Client: What is the target?

Consultant: It is a phage tail protein from Planctomycetota, possibly just one domain of it.

Client: Here is the target sequence: MSSFPTLSVNPDAVGFQQEAATDPTLRNGFENGKVQTRAKFTSVPQKWSFNYSQLSNTDKELIETFERTTVRYGADSFTWVNPVDNASYTVKFGKLVVYTLEDSQQHEWNVQIEIVEV

And here is the starting design, a 94-residue minibinder: DDDDSGLSPSSRRRLRRFRRALRRRASQQSPSVARANRLVIRLLVRAFVAHLRGDSAVRRYRRLVKREAKKLPNFAQMRAEDYEKILRRFLRQQ

Backbone model:
Amino acid sequence: MSSFPTLSVNPDAVGFQQEAATDPTLRNGFENGKVQTRAKFTSVPQKWSFNYSQLSNTDKELIETFERTTVRYGADSFTWVNPVDNASYTVKFGKLVVYTLEDSQQHEWNVQIEIVEV
Amino acid sequence: DDDDSGLSPSSRRRLRRFRRALRRRASQQSPSVARANRLVIRLLVRAFVAHLRGDSAVRRYRRLVKREAKKLPNFAQMRAEDYEKILRRFLRQQ
Repeated sequence: MSSFPTLSVNPDAVGFQQEAATDPTLRNGFENGKVQTRAKFTSVPQKWSFNYSQLSNTDKELIETFERTTVRYGADSFTWVNPVDNASYTVKFGKLVVYTLEDSQQHEWNVQIEIVEV
Repeated sequence: DDDDSGLSPSSRRRLRRFRRALRRRASQQSPSVARANRLVIRLLVRAFVAHLRGDSAVRRYRRLVKREAKKLPNFAQMRAEDYEKILRRFLRQQ
């Protein structure tokens, strides 16, 4: 299983988000038989959204090659280390990565990523 | 402010704008993260002052920022990198 590429920087702190991938509080009453025996930390898959601003062309290409070739957009899962807690997760891309050219003089990128725990 | 002696009025205005940008970003973090980043923020200000003076020390201060940022725990390090990006934006406005 591949790992998210090591870049020269972390994702931007501003805008880094985590949320449950699905709403565990669906209004289904008690028939939802999910037993919560001292519920595990990961009983509900998590989703993370973040971006890299001012990203070098080199780092942008590492992400692009990884998405396109290594994990085939979202077909394959991969290991990702969350920089906030330094823990490792098995994830897939939840959406296609968005690459936006920020500065034509410097050829710097904003790269927006959404990943979902599997 | 005291580190800005000898700067032109134009450079002093740019320094005030830079300090304001850092304070605005810093107001969005917990007191413990803010405390952890105080040295990084001070070094960033010194880097920008050196830039405004045309002093080659800019590179040395930027290396010190990276060294000190790497000593910070997880989220505080991510915040330090956000502050570095503010410096980069201001350096390009020249």

Where does it sit?

Consultant: Mainly its fourth helix lies against the target's loops at Val9 to Phe16, Ser53 and Gln54, Pro83 to Asp85, and Gln106, beside strand residues Asn86, Asp103 and Glu108. Every structure and binding effect here is computed, not measured.

Client: Tell me whether changing the binder's aspartate 82 to asparagine and arginine 88 to histidine affects binding.

Consultant: It seems to: predicted binding weakens sharply, and no reliable pose emerges. In helix 4, Asp82 hydrogen-bonds to the backbone of the target's Ala13 and Val14, despite the like charge of Asp12 nearby. Arg88 hydrogen-bonds to the target's Gln54 and forms a salt bridge with Glu108. Both substitutions remove a charge, and either could be responsible.

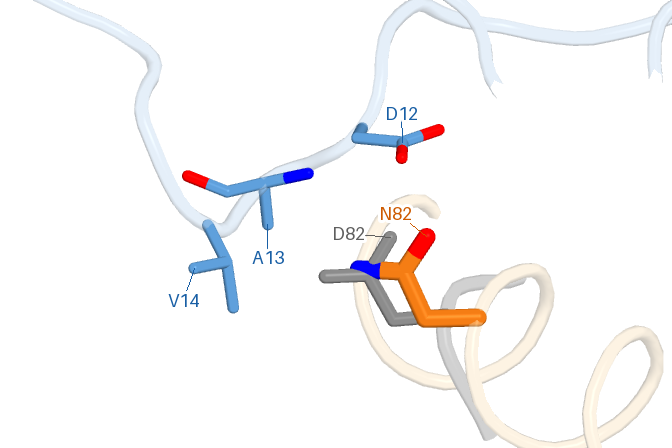
Aspartate 82 to asparagine near Asp12, Ala13 and Val14, with the old side chain gray, the new one orange and target residues blue. The close-ups each come from a single predicted structure, whose polar contacts are dashed; only those that persist from model to model count as bonds in the text.

Client: Is binding lost with arginine 92 to leucine?

Consultant: Yes, predicted binding declines steeply, leaving no trustworthy pose. Arg92, further along helix 4, rests against the target's Gln106 and pairs with Glu108. Leucine cannot form that salt bridge, which suggests this acidic patch wants a positive partner.

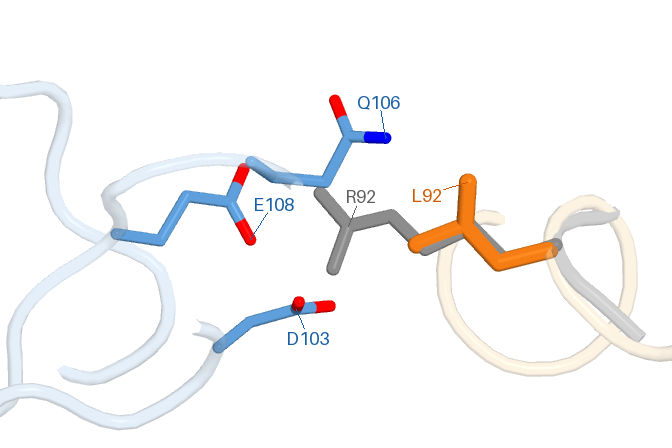
Arginine 92 to leucine, overlaid on the earlier pose, with the target's Asp103, Gln106 and Glu108.

Client: Evaluate arginine 25 to valine against the running best, still the starting design.

Consultant: It is predicted to outperform the reference, and becomes the running best. Arg25 in helix 1 lies against the target's Val14, whereas valine only grazes it. Removing a charge beside a nonpolar side chain may help, but the contacts alone don't explain the gain.

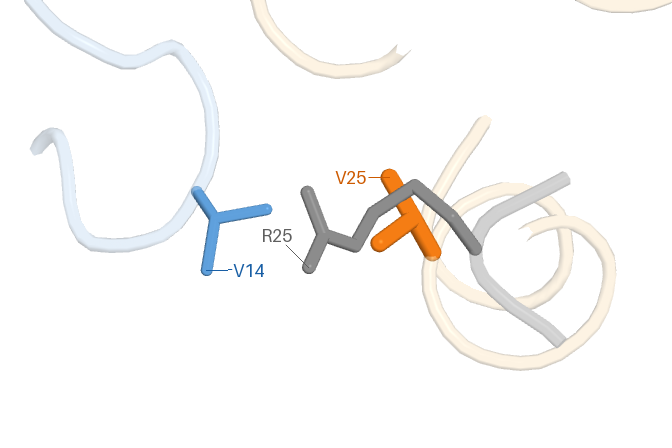
Arginine 25 to valine beside the target's Val14.

Client: Can the mutant with glutamine 28 to histidine and arginine 62 to valine out-bind the running best?

Consultant: Yes, it is predicted to, so both substitutions carry forward alongside Val25. Gln28 in helix 1 brushes the target's Val14, while histidine makes no lasting contact. Position 62 in helix 3 has none with either residue. The contacts offer no explanation, and neither substitution can take the credit alone.

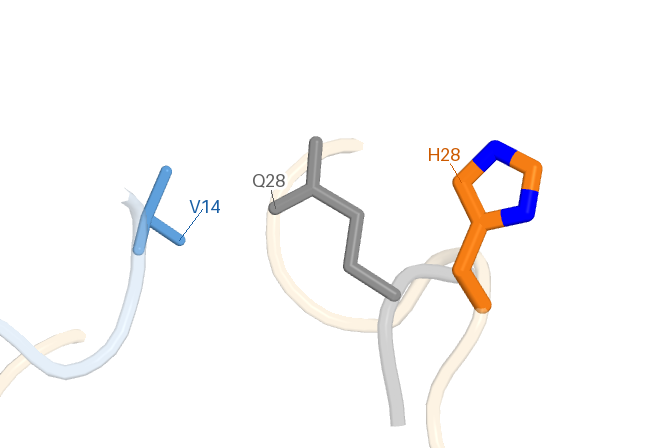
Glutamine 28 to histidine near the target's Val14.

Client: Determine whether binding rises after asparagine 74 to methionine.

Consultant: No, it falls a long way in the prediction. Asn74, in the loop before helix 4, sits against the target's Val84. Methionine reaches Ala13, Phe16 and Pro83 too, but with the binder in a different pose. The longer, greasier side chain may pull it into a poorer arrangement.

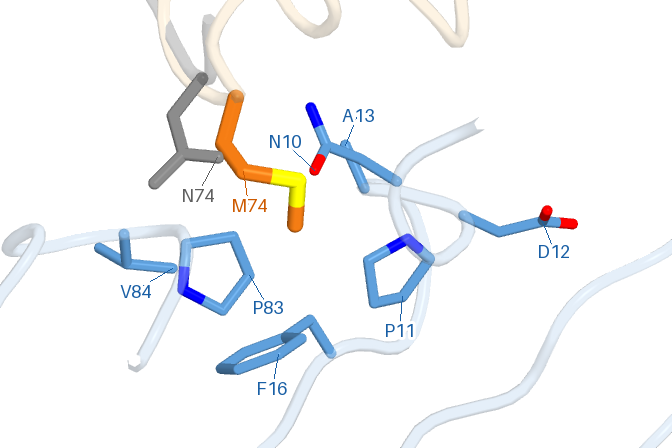
Asparagine 74 to methionine, with the old binder overlaid on the new pose, near the target's Ala13, Phe16, Pro83 and Val84.

Client: Could arginine 88 to phenylalanine boost binding?

Consultant: No, it is predicted to reduce binding. The hydrogen bond to the target's Gln54 and the salt bridge to Glu108 disappear, and the ring hardly reaches Gln54. The binder's Asn74 gains packing and a hydrogen bond with the target's Pro83, apparently too little to compensate. Position 88 seems to need a long, charged hydrogen-bond donor.

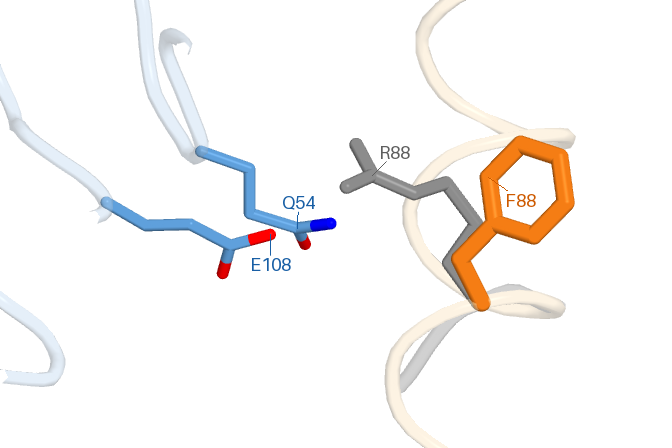
Arginine 88 to phenylalanine with the target's Gln54 and Glu108.

Client: Tell me whether asparagine 74 to glycine with lysine 85 to arginine affects binding.

Consultant: It seems to: modelled binding weakens greatly, with no dependable pose. Glycine removes the side chain lying on the target's Val84 and may loosen the loop. Lys85, in helix 4, pairs with the target's Asp12, hydrogen-bonds to the Ser53 backbone and contacts Gln54. Arginine keeps the charge but changes the shape. Their effects can't be separated.

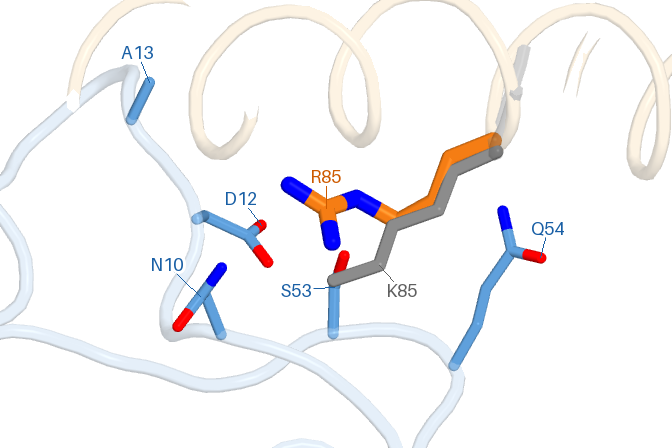
Lysine 85 to arginine, overlaid on the earlier pose, near the target's Asp12, Ser53 and Gln54.

Client: Is binding lost when lysine 85 to arginine comes with glutamate 81 to glutamine?

Consultant: Yes, computed binding declines heavily. Glu81 in helix 4 hydrogen-bonds to both the side chain and backbone of the target's Asn10. Glutamine keeps only the backbone bond, while also touching Val9. Arg85 retains the Asp12 salt bridge and adds a bond to the Asn10 backbone. The lost bond or arginine's bulk may be the cost, but neither is isolated.

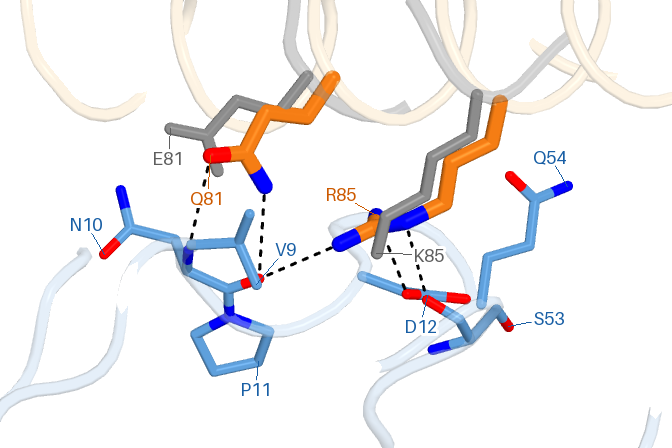
Lysine 85 to arginine and glutamate 81 to glutamine near the target's Val9, Asn10, Asp12, Ser53 and Gln54.

Client: Evaluate methionine 78 to glutamine with glutamate 81 to leucine.

Consultant: This mutant is expected to underperform the running best by a wide margin, and its placement is uncertain. Met78 in helix 4 nestles among the target's Asn10, Pro11, Ala13, Phe16, Pro83 and Val84. Glutamine is polar for that largely hydrophobic patch, and leucine cannot make Glu81's hydrogen bonds to Asn10. Either mismatch might suffice.

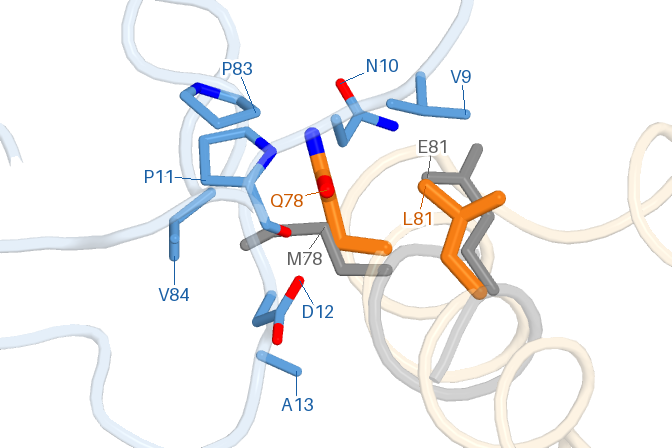
Methionine 78 to glutamine and glutamate 81 to leucine, overlaid on the earlier pose, near the target's Asn10, Pro11, Ala13, Pro83 and Val84.

Client: Can phenylalanine 75 to threonine with lysine 85 to asparagine out-bind the running best?

Consultant: No, it is predicted to fall far short, without a convincing pose. Phe75 in helix 4 only skims the target's Val84, though its ring might support the binder's fold. Asparagine at 85 is short and neutral, so it cannot form the salt bridge to the target's Asp12. The blame could be shared.

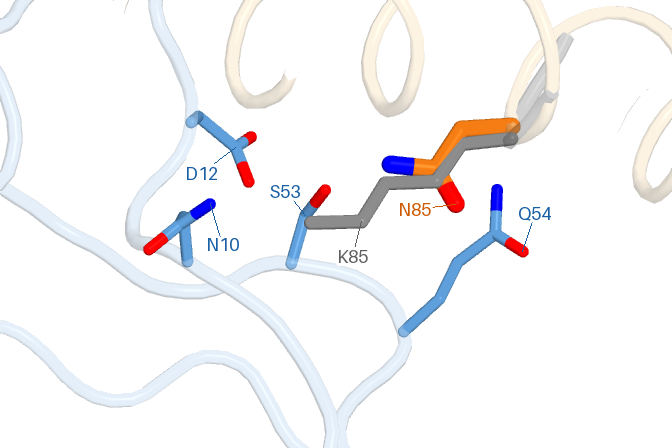
Lysine 85 to asparagine, overlaid on the earlier pose, near the target's Asp12, Ser53 and Gln54.

Client: Determine whether binding rises after lysine 85 to methionine alone.

Consultant: No, predicted binding falls drastically, and the pose is unresolved. Methionine is nearly as long as lysine but lacks the charged tip that engages the target's Asp12 and Ser53. That tip probably matters. Arginine keeps a charge, but it appears only alongside other substitutions, so its own effect remains unclear.

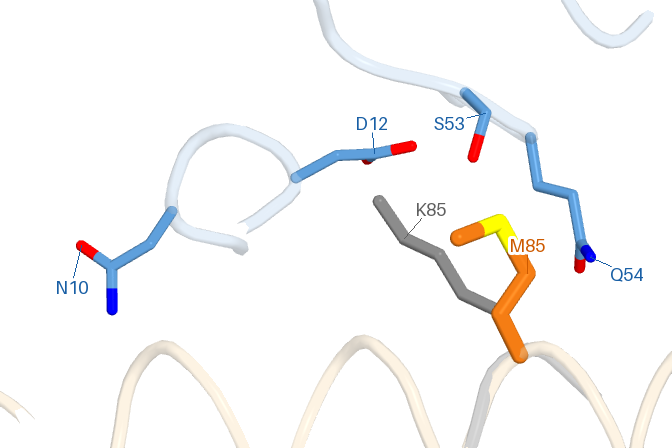
Lysine 85 to methionine, overlaid on the earlier pose, near the target's Asp12, Ser53 and Gln54.

Client: Could glutamine 77 to arginine boost binding?

Consultant: No, predicted binding stays about level, so the running best keeps Gln77. Both side chains make only glancing contact with the target's Asn10 from helix 4, and the added charge finds no evident partner.

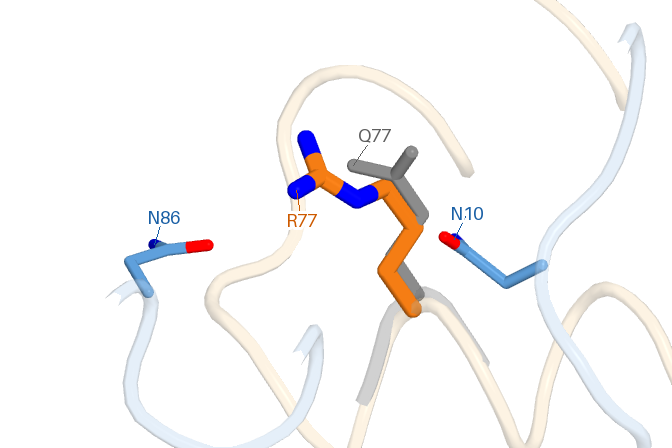
Glutamine 77 to arginine near the target's Asn10 and Asn86.

Client: Tell me whether glutamine 77 to histidine affects binding.

Consultant: It seems to: predicted binding weakens severely, and no clear pose remains. Glutamine's faint contact with the target's Asn10 doesn't explain that. Perhaps flexible chains such as glutamine and arginine suit this spot in the helix better than a ring.

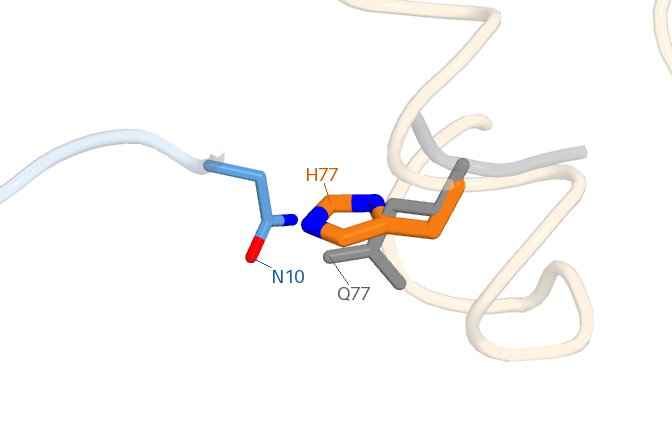
Glutamine 77 to histidine, overlaid on the earlier pose, beside the target's Asn10.

Client: Is binding lost with asparagine 74 to arginine and aspartate 82 to arginine?

Consultant: Yes, modelled binding declines sharply, with no credible pose. Arginine at 82 might seem a match for the target's Asp12, but it cannot accept hydrogen bonds from the Ala13 and Val14 backbone as aspartate can. Arginine at 74 also brings bulk and charge beside the target's Val84. Either could be at fault.

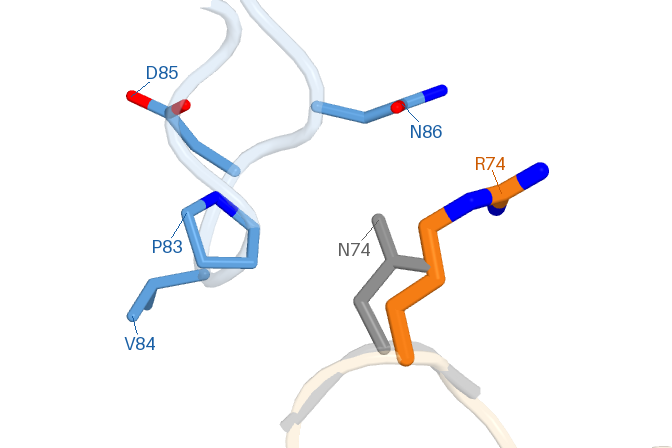
Asparagine 74 to arginine, overlaid on the earlier pose, near the target's Pro83, Val84, Asp85 and Asn86.

Client: Evaluate phenylalanine 48 to leucine with arginine 92 to histidine.

Consultant: It is predicted to underperform the running best. Position 48 in helix 2 makes no consistent target contact either way. Histidine at 92, shorter and mostly neutral, loses arginine's hold on the target's Gln106 and Glu108. That fits the result with leucine at 92, though position 48 could contribute through the fold.

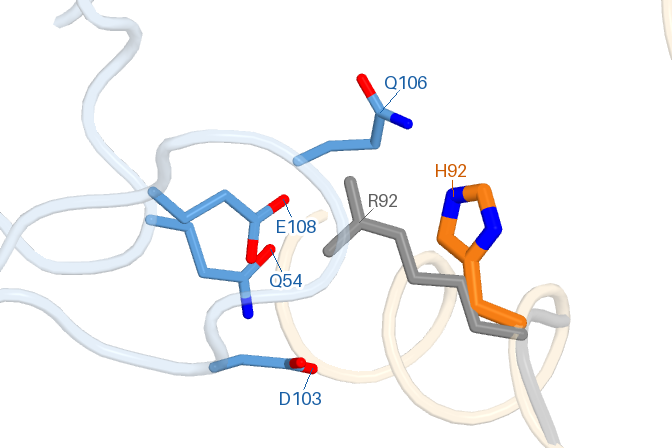
Arginine 92 to histidine near the target's Asp103, Gln106 and Glu108.

Client: Can arginine 79 to leucine with arginine 92 to lysine out-bind the running best?

Consultant: Yes, by a large predicted margin, and both substitutions are kept. Arg79 in helix 4 only grazes the target's Ala13 and Val14, whereas leucine settles against Ala13, a suitably nonpolar partner. Lys92 gives up the Gln106 contact but forms salt bridges with both Asp103 and Glu108. Each plausibly helps, though their shares are unknown.

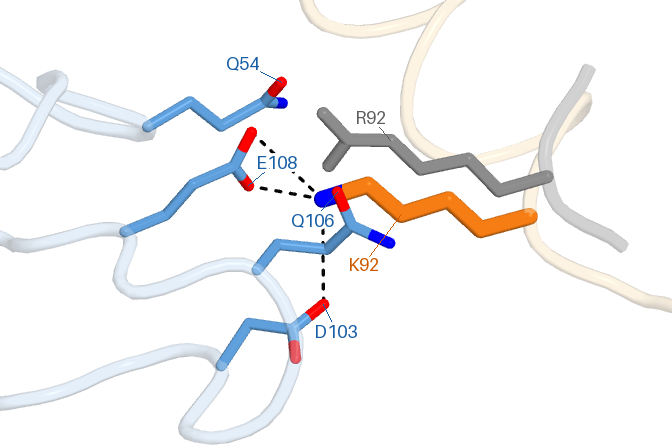
Arginine 92 to lysine near the target's Asp103, Gln106 and Glu108.

Client: Which design is best overall?

Consultant: That last mutant, carrying Val25, His28, Val62, Leu79 and Lys92. It is predicted to bind far better than the start, with a confidently modelled interface. Its sequence is: DDDDSGLSPSSRRRLRRFRRALRRVASHQSPSVARANRLVIRLLVRAFVAHLRGDSAVRRYVRLVKREAKKLPNFAQMLAEDYEKILRRFLKQQ

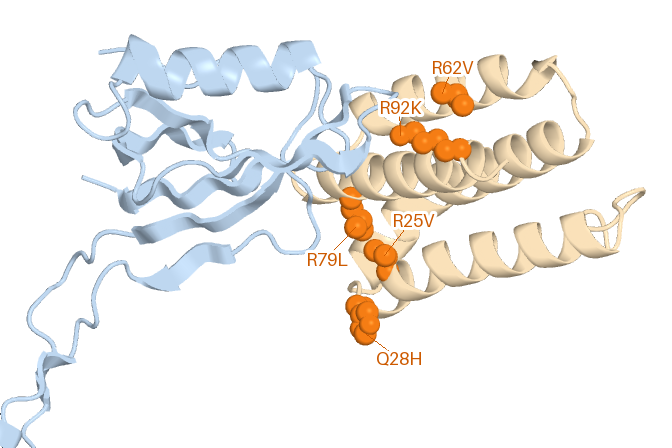
The final complex, with the target pale blue, the binder pale orange and side chains that differ from the start as orange spheres.

Client: What does this target want from a binder?

Consultant: The predictions favor a helix combining a nonpolar patch with well-placed charges. The binder's Met78 covers the target's Ala13, Phe16, Pro83 and Val84, with Phe75 and Leu79 against Ala13 and a small, polar Asn74 at Val84. Hydrogen-bond acceptors at 81 and 82 meet the target's Asn10 and the backbone of Ala13 and Val14, although those positions only change in pairs of substitutions.

The clearest preferences are positive charges: Lys85 for the target's Asp12, Arg88 for Gln54 and Glu108, and Lys92 for Asp103 and Glu108. At the edge, valine is favored over arginine at 25. The predictions argue against neutral residues at 85, 88 or 92, methionine at 74 and histidine at 77, and against assuming that extra contacts mean a better design.